# Mutations of a minibinder against a Corynebacterium dUTP diphosphatase

The target was dUTP diphosphatase from an unclassified Corynebacterium.

Target sequence: MRITITLDPGALPPRQATPGAAAHDLHALTDATILPGRVAKIHTGVHLGLPDHHHAYILSRSGLASGGVWVANAPGLIDPDYRGEICVLLYNSTNYKYQIAAGDRVAQLQLPRCLHPEFAVVDELDETVRGSRGFGSTGTGQAVTVR

Starting binder sequence: MDERIEKIEYYPEDPGLAIVLKSGRSLLVAAEKKDGEEYLEVYKEKEGAFSAIKKVKTLEELDKVLNKQMSQ

Folding the sequences together gives this model.
Amino acid sequence: MRITITLDPGALPPRQATPGAAAHDLHALTDATILPGRVAKIHTGVHLGLPDHHHAYILSRSGLASGGVWVANAPGLIDPDYRGEICVLLYNSTNYKYQIAAGDRVAQLQLPRCLHPEFAVVDELDETVRGSRGFGSTGTGQAVTVR
Amino acid sequence: MDERIEKIEYYPEDPGLAIVLKSGRSLLVAAEKKDGEEYLEVYKEKEGAFSAIKKVKTLEELDKVLNKQMSQ
Repeated sequence: MRITITLDPGALPPRQATPGAAAHDLHALTDATILPGRVAKIHTGVHLGLPDHHHAYILSRSGLASGGVWVANAPGLIDPDYRGEICVLLYNSTNYKYQIAAGDRVAQLQLPRCLHPEFAVVDELDETVRGSRGFGSTGTGQAVTVR
Repeated sequence: MDERIEKIEYYPEDPGLAIVLKSGRSLLVAAEKKDGEEYLEVYKEKEGAFSAIKKVKTLEELDKVLNKQMSQ
């Protein structure tokens, strides 16, 4: 599947860290410093042309998260009709300022296929009854051991 | 307190002064040491992110930066 993008001047495209990686790295467009206990909006310069029924998620990178810096609203949901710049909200939980250089990997982007269901409210879930055994289920809303 | 300044916050662990100006702008002034040279790095805030705008070594140079940020 092809995802169209546009890049602001100086931006890097999303990149897989390794072949077959589940997500693509997002890179900072400019230098930035985040003070302790603060959230900063980090520009990437990336704009996505997502197809229908495909959302994007902005996720923390494990290396940053283990160091106390993570995406404040992870998973950050990008709707398929959003064409604005992808920005990353980074929270610095440490007591030290965190310095980002332009081109640093600040988050990762995942593009799962999302369902858009209609929900039908029912009294019981017999429509979803587990098929591994055909007998003995009783009770509603509570687990019952049947011998 | 300097008439240009609304508030100062001190960050002791990685020392620096976050300065909120009466213009509404925020700066960070941090002591830096690089290759034996000591200076103050001045950062400007936008959307929670601080970016370096000037290296200064004297209070006169810092004063000029503060004045520029008051007018901008």

All structures and binding changes described here were predicted by computation, and none was observed experimentally.

## Step 1

The binder mutations Tyr11→Phe and Gly16→Asp together ranked far better than the starting design, and the variant became the parent sequence. In strand 1, Phe11 still rested against target Leu35 and Pro36 but lacked the tyrosine's hydrogen bond to target Arg38. In strand 2, where glycine had made no lasting contact, Asp16 formed a salt bridge with target Lys97, while binder Asp14 lost its own. Either mutation could have supplied the gain.

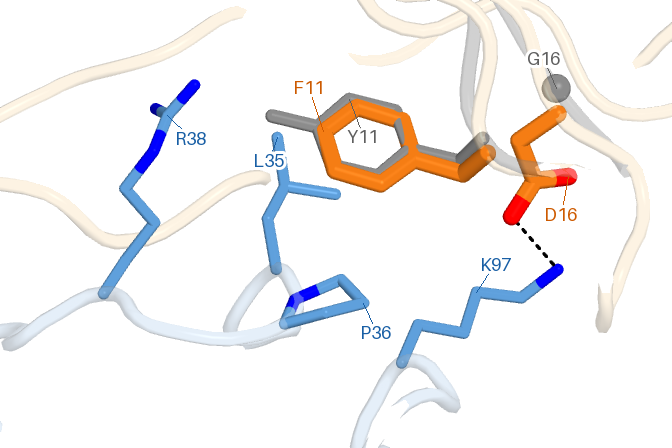
Tyr11→Phe and Gly16→Asp near target Leu35, Pro36, Arg38 and Lys97, with old side chains in gray, new ones in orange and target residues in blue. The close-ups each come from a single predicted structure, whose polar contacts are dashed; the text counts only contacts that most of the models share.

## Step 2

Asp16→Ser with Ala18→Tyr ranked far worse, so the parent sequence was retained. Short, neutral Ser16 gave up the contact and salt bridge with target Lys97. Also in strand 2, Tyr18 lay against target Leu35 and Arg38, whereas alanine had only grazed Leu35. The added aromatic surface may have been insufficient to offset the lost charge pair.

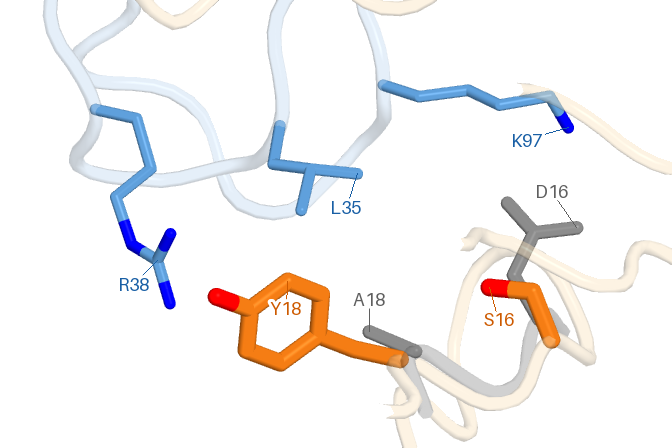
Ala18→Tyr and Asp16→Ser with target Leu35, Arg38 and Lys97.

## Step 3

Combining Asp16→Glu and Phe50→Gly gave a far worse ranking, and neither was kept. The variant could not be placed reliably on the target. In the parent, Phe50 in strand 5 had covered target Thr33 and Leu35 and formed a backbone hydrogen bond with Thr33. Glycine removes that ring and favors strands poorly, a plausible cause, although glutamate's extra length might also have disturbed the pairing with target Lys97.

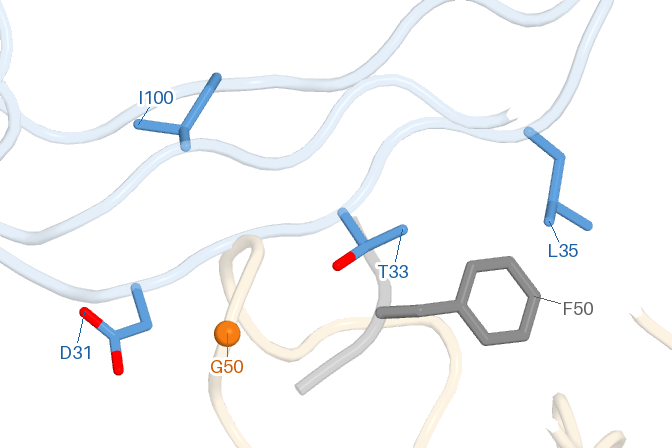
Phe50→Gly, superposed on the parent's pose, with target Asp31, Thr33, Leu35 and Ile100.

## Step 4

A variant carrying Glu9→Arg and Asp14→Asn ranked far worse and was discarded. Its binding mode was uncertain. Glu9 in strand 1 had formed a salt bridge with target Arg38, which an arginine would be expected to repel. The loop residue Asp14 had contacted target Tyr96 and Lys97, accepting a hydrogen bond from the latter's backbone, and asparagine removed its charge.

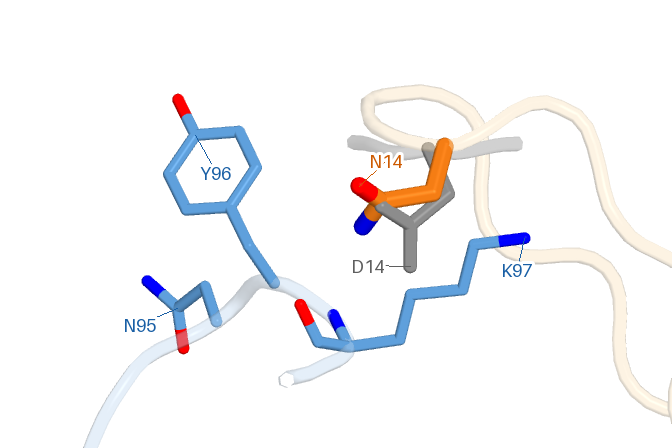
Asp14→Asn beside target Asn95, Tyr96 and Lys97.

## Step 5

Ala49→Pro and Phe50→Gln, adjacent in strand 5, ranked far worse than the parent sequence, which remained in place. No dependable pose emerged. Ala49 had only brushed target Ala32, Thr33, Ala40 and Lys41, but proline could have distorted the strand beside its backbone bond to Thr33. Glutamine also offered target Leu35 a less hydrophobic partner than the ring had.

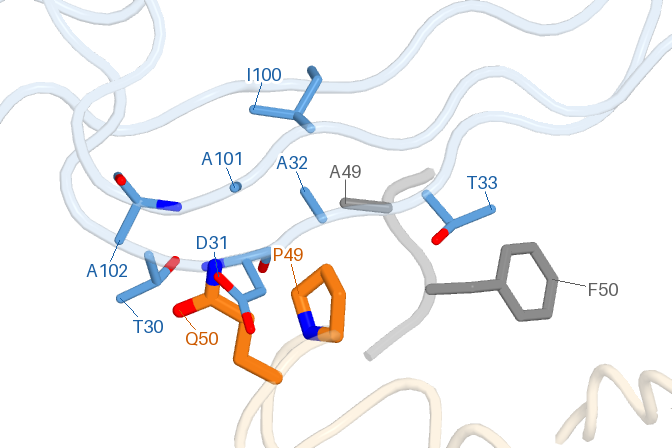
Phe50→Gln and Ala49→Pro, overlaid on the parent's pose, near target Asp31, Ala32, Thr33 and Ile100.

## Step 6

Phe11→Tyr plus Asp14→Trp ranked far worse and was not carried forward. Trp14 still lay against target Tyr96 and Lys97 but lost the backbone hydrogen bond. Tyr11 made no persistent contact, unlike the same residue in the starting design. Binder Glu13 and Tyr43 lost hydrogen bonds to target Tyr96 and Gln99, respectively, and binder Asp16 sat less closely against Lys97. The bulky tryptophan may have shifted this part of the interface.

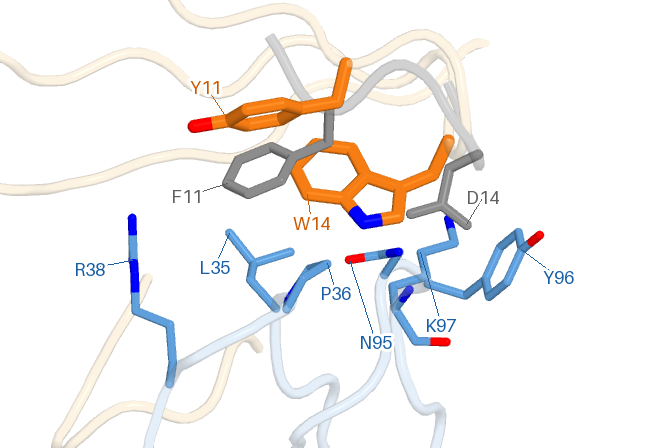
Asp14→Trp and Phe11→Tyr with target Leu35, Pro36, Arg38, Asn95, Tyr96 and Lys97.

## Step 7

With Asp16→Ser and Glu47→Phe, the binder ranked far worse, leaving the parent sequence unchanged. In its loop, Phe47 kept the backbone hydrogen bond and close contact with target Lys41, but lost glutamate's salt bridge to that lysine and its hydrogen bond to target His43. Ser16 again disengaged from target Lys97. Binder Asp14 and Glu32 gained salt bridges to Lys97, apparently without compensating.

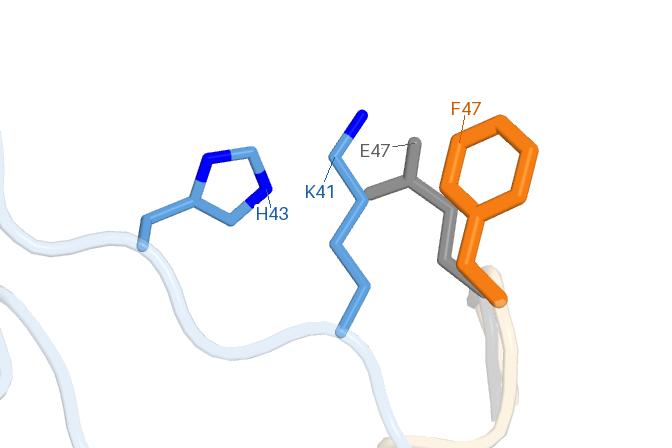
Glu47→Phe next to target Lys41 and His43.

## Step 8

The pair Glu9→Leu and Leu28→Phe ranked far worse and was dropped. The prediction gave no trustworthy arrangement of the complex. Leucine could not reproduce the salt bridge from Glu9 to target Arg38. Leu28, in strand 3, had nestled against target Leu35, where a larger, rigid ring may have fitted poorly.

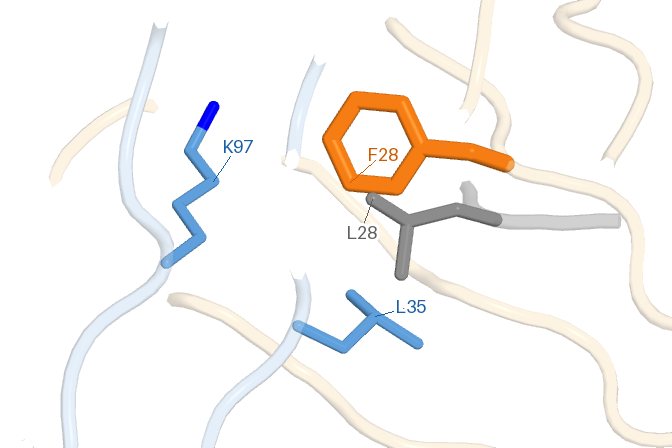
Leu28→Phe with target Leu35 and Lys97.

## Step 9

Phe11→Val together with Asp16→Tyr ranked far worse, and the parent sequence stood. Val11 no longer engaged target Leu35 and Pro36, probably because it was too short. Tyr16 contacted target Leu35 and Lys97 but offered no charge, and binder Asp14 took up a salt bridge to the lysine. Binder Glu9 also lost its bridge to target Arg38, and binder Glu13 separated from target Tyr96.

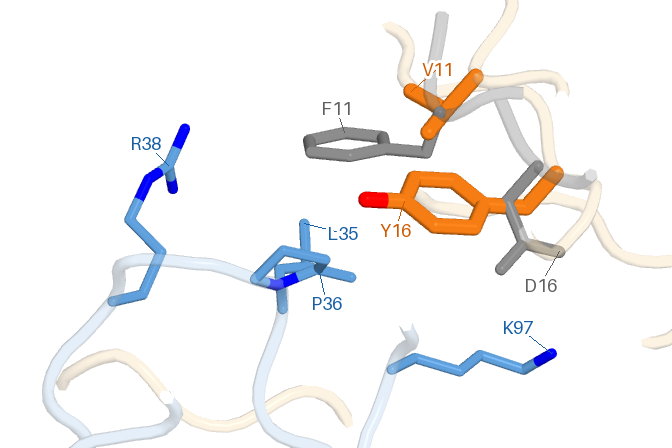
Asp16→Tyr and Phe11→Val near target Leu35, Pro36, Arg38 and Lys97.

## Step 10

Introducing Glu32→Gly and Gly48→Arg made the design rank far worse, so both were set aside. The variant's position on the target was unresolved. Glu32 in strand 3 had lightly touched target Lys97, and the loop residue Gly48 had skimmed target Thr33, Val39 and Ala40. Such slight contacts explained little, although arginine might have been crowded there, or glycine might have loosened strand 3.

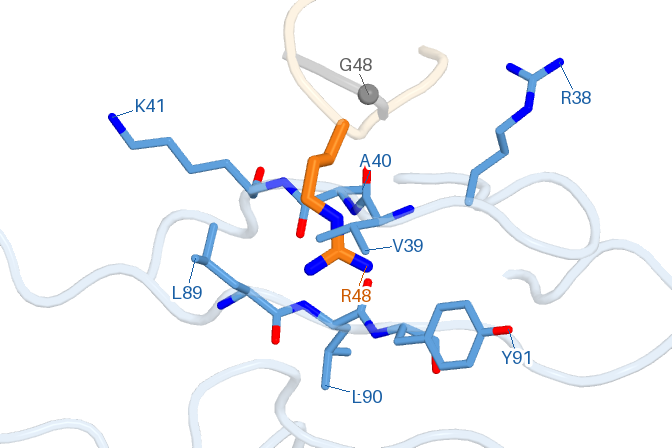
Gly48→Arg, placed in the parent's pose, near target Arg38, Val39, Ala40, Lys41 and Tyr91.

## Step 11

Glu13→Lys with Leu62→Ala ranked better, and this variant became the parent sequence. The loop residue Lys13 stayed against target Asn95 and Tyr96, without glutamate's hydrogen bond to Tyr96. Position 62, in helix 1, had no sustained target contact before or after. Binder Asp14 and Glu32 gained salt bridges to target Lys97. Reversing the neighboring charge may have favored these pairings, but a contribution from the helix mutation could not be excluded.

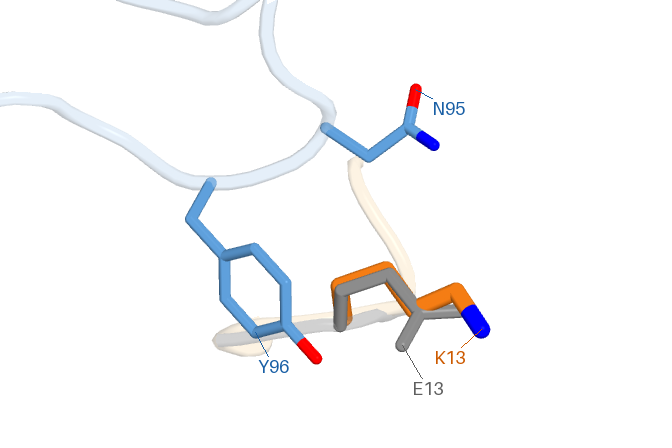
Glu13→Lys beside target Asn95 and Tyr96.

## Step 12

Ser26→Ala and Phe50→Tyr jointly ranked far worse and were not adopted. Tyr50 reproduced phenylalanine's contacts with target Thr33 and Leu35, including the backbone hydrogen bond, and neither residue at position 26 in strand 3 engaged the target. Elsewhere, binder Asp16 lost close contact with target Lys97, and binder Tyr43 lost its hydrogen bond to target Gln99. Contacts at the mutated sites did not explain the decline.

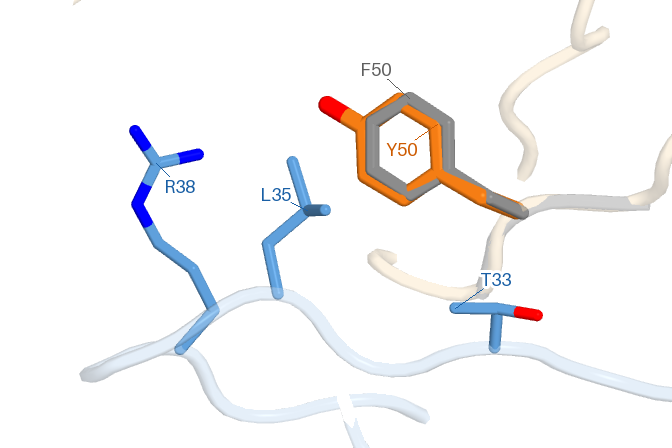
Phe50→Tyr with target Thr33, Leu35 and Arg38.

## Step 13

Phe50→Tyr combined with Ser51→His ranked better, and both entered the parent sequence. Tyr50 again preserved the contacts with target Thr33 and Leu35. Next along strand 5, Ser51 had only grazed target Asp31, whereas His51 hydrogen-bonded to its backbone and leaned on target Ala32. Since step 12 also contained Tyr50, the partner mutations distinguished the two outcomes. The longer reach of histidine plausibly helped, although it was never tested alone.

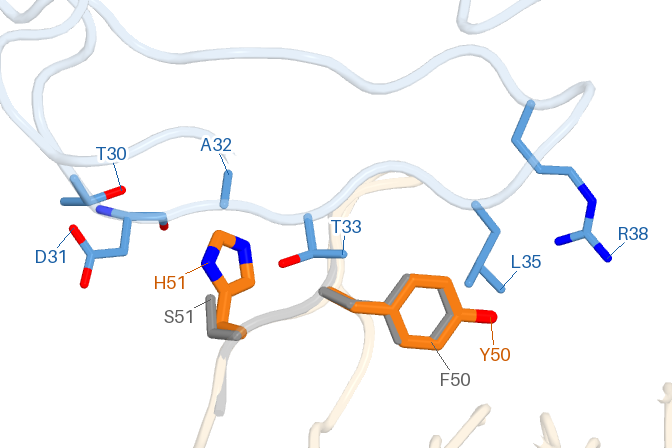
Phe50→Tyr and Ser51→His near target Asp31, Ala32, Thr33 and Leu35.

## Step 14

The mutations Asp16→Tyr and Glu47→Tyr ranked far worse, and the parent sequence was kept. Both rings made contact, Tyr16 with target Leu35 and Lys97 and Tyr47 with target Lys41, whose backbone bond survived. However, the salt bridges from these positions and the hydrogen bond to target His43 disappeared. Binder Glu9 also lost target Arg38, and binder Phe11 left target Leu35 and Pro36. Aromatic bulk appeared a poor substitute for charge here.

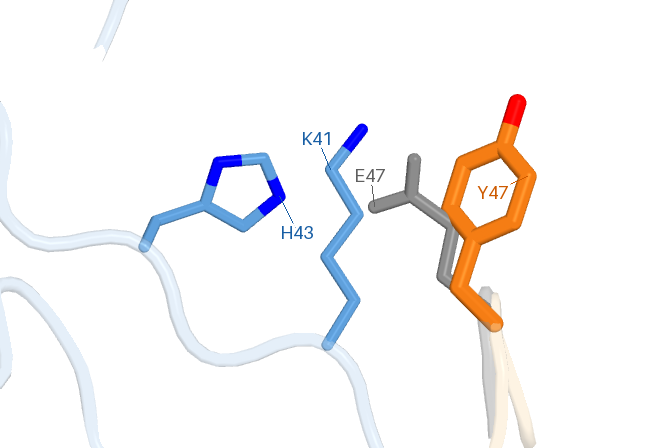
Glu47→Tyr next to target Lys41 and His43.

## Step 15

A far worse ranking followed Phe11→Ile with Tyr50→Arg, and the variant was abandoned. It yielded no credible binding geometry. Both mutations removed rings that had contacted target Leu35. Branched isoleucine may have lacked the necessary reach, while arginine would have brought positive charge to a hydrophobic patch near target Arg38.

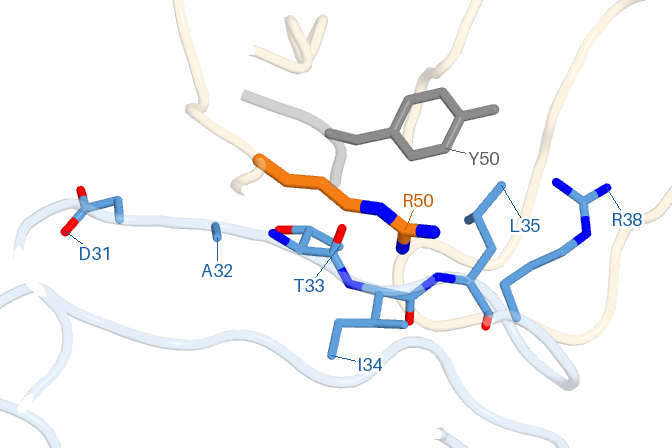
Tyr50→Arg, superposed on the parent's pose, with target Thr33, Leu35 and Arg38.

## Step 16

Glu9→Asn paired with Leu28→Glu ranked far worse and did not replace the parent sequence. The complex could not be modelled with confidence. Asparagine lacked the charge that had paired Glu9 with target Arg38, and glutamate put a carboxylate where Leu28 had met hydrophobic target Leu35. Either mismatch could have been responsible.

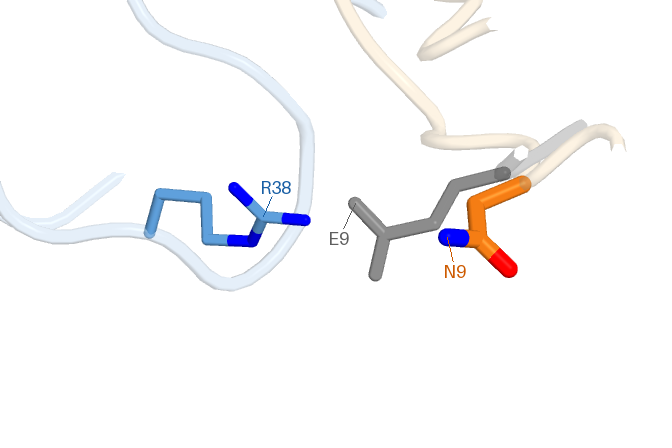
Glu9→Asn, overlaid on the parent's pose, with target Arg38.

## Step 17

The variant with Asp14→Gln and Glu32→Arg ranked far worse, so neither mutation was retained. Gln14 remained against target Tyr96 and Lys97 but lost the salt bridge and backbone hydrogen bond to Lys97. Arg32 merely brushed target Lys97 and Gln99, forfeiting glutamate's salt bridge, and binder Tyr43 lost its hydrogen bond to Gln99. The result suggested that this lysine favored acidic surroundings.

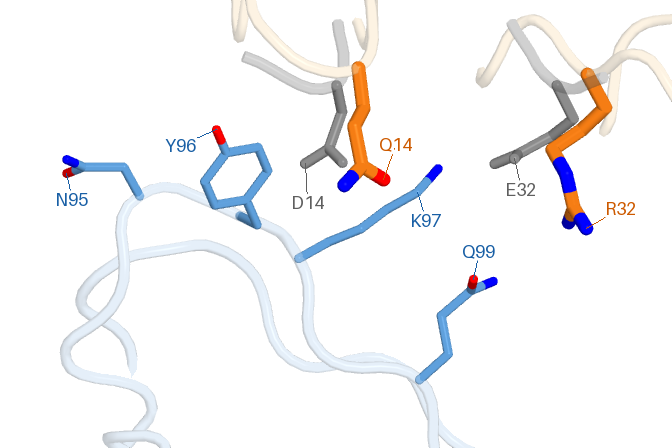
Asp14→Gln and Glu32→Arg near target Asn95, Tyr96, Lys97 and Gln99.

## Step 18

Glu9→Gln and Glu47→Ser together ranked far worse, leaving the parent sequence as it was. Gln9, although similar to glutamate in size, did not hold target Arg38. Ser47 kept its contact and backbone bond with target Lys41 but lost the salt bridge and the hydrogen bond to target His43. Binder Asp14 also lost its bridge to target Lys97. Neutral polar groups seemed unable to replace the carboxylates.

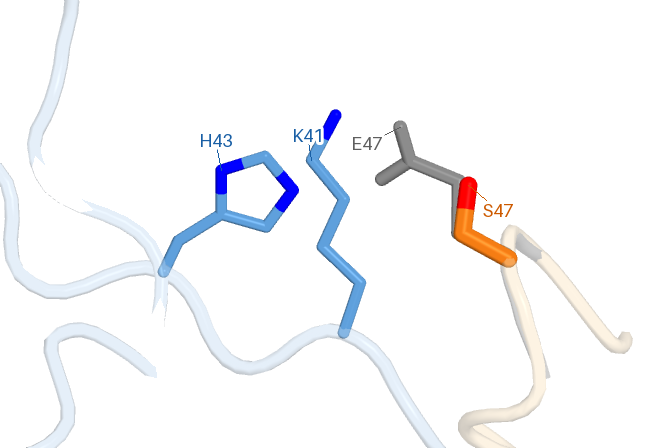
Glu47→Ser beside target Lys41 and His43.

## Step 19

Phe11→Trp with Tyr50→Phe ranked far worse and was not taken up. Trp11 contacted target Pro36 but no longer Leu35. Binder Lys13 lost contact with target Asn95, and binder Asp14 lost its salt bridge to target Lys97. Because Phe50 kept the tyrosine's contacts with target Thr33 and Leu35, the larger tryptophan was the likelier, though unproven, cause.

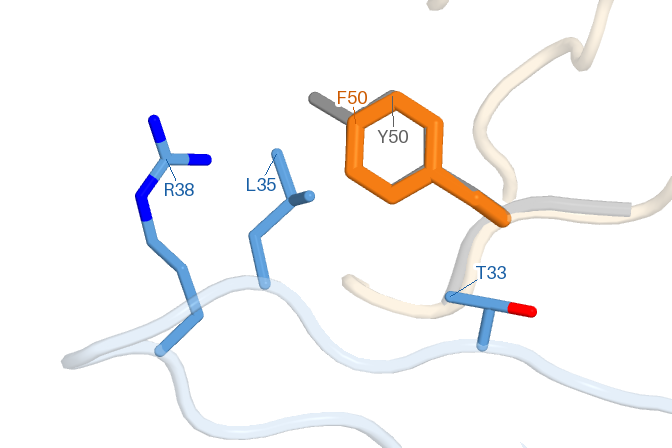
Tyr50→Phe with target Thr33, Leu35 and Arg38.

## Final design

The best design came from step 13 and ranked far better than the start, with a confidently predicted interface. It carried Tyr11→Phe, Glu13→Lys, Gly16→Asp, Phe50→Tyr, Ser51→His and Leu62→Ala.

Final binder sequence: MDERIEKIEYFPKDPDLAIVLKSGRSLLVAAEKKDGEEYLEVYKEKEGAYHAIKKVKTLEEADKVLNKQMSQ

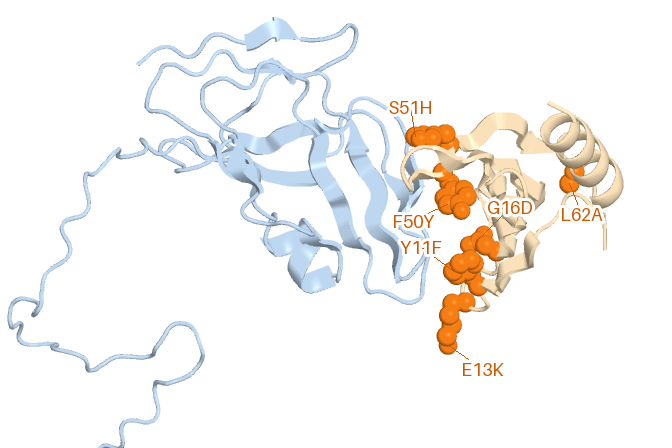
The final complex, with the target in pale blue, the binder in pale orange and side chains that differ from the start as orange spheres.

## What the predictions favored

Because mutations came in pairs, individual preferences remained inferences. The predictions favored acidic binder residues opposite the target's basic ones: Glu9 for Arg38, Glu47 for Lys41 and nearby His43, and Asp14, Asp16 and Glu32 around Lys97. Every variant that replaced one of these ranked far worse. Charge reversal was tolerated at binder position 13, where lysine lay against target Asn95 and Tyr96.

Target Leu35 formed a hydrophobic center, best served by binder Phe11, which also covered target Pro36, by Leu28, and by tyrosine or phenylalanine at position 50. Backbone hydrogen bonds joined binder positions 47 and 50 to target Lys41 and Thr33, respectively. Binder His51 added contact with target Asp31 and Ala32, and binder Tyr43 hydrogen-bonded to target Gln99.

The predictions argued against neutralizing or reversing the key acidic residues, replacing binder Phe11 with branched or larger side chains, substituting Leu28 with a ring or a charge, removing the ring at position 50, and placing arginine at 48 or proline at 49.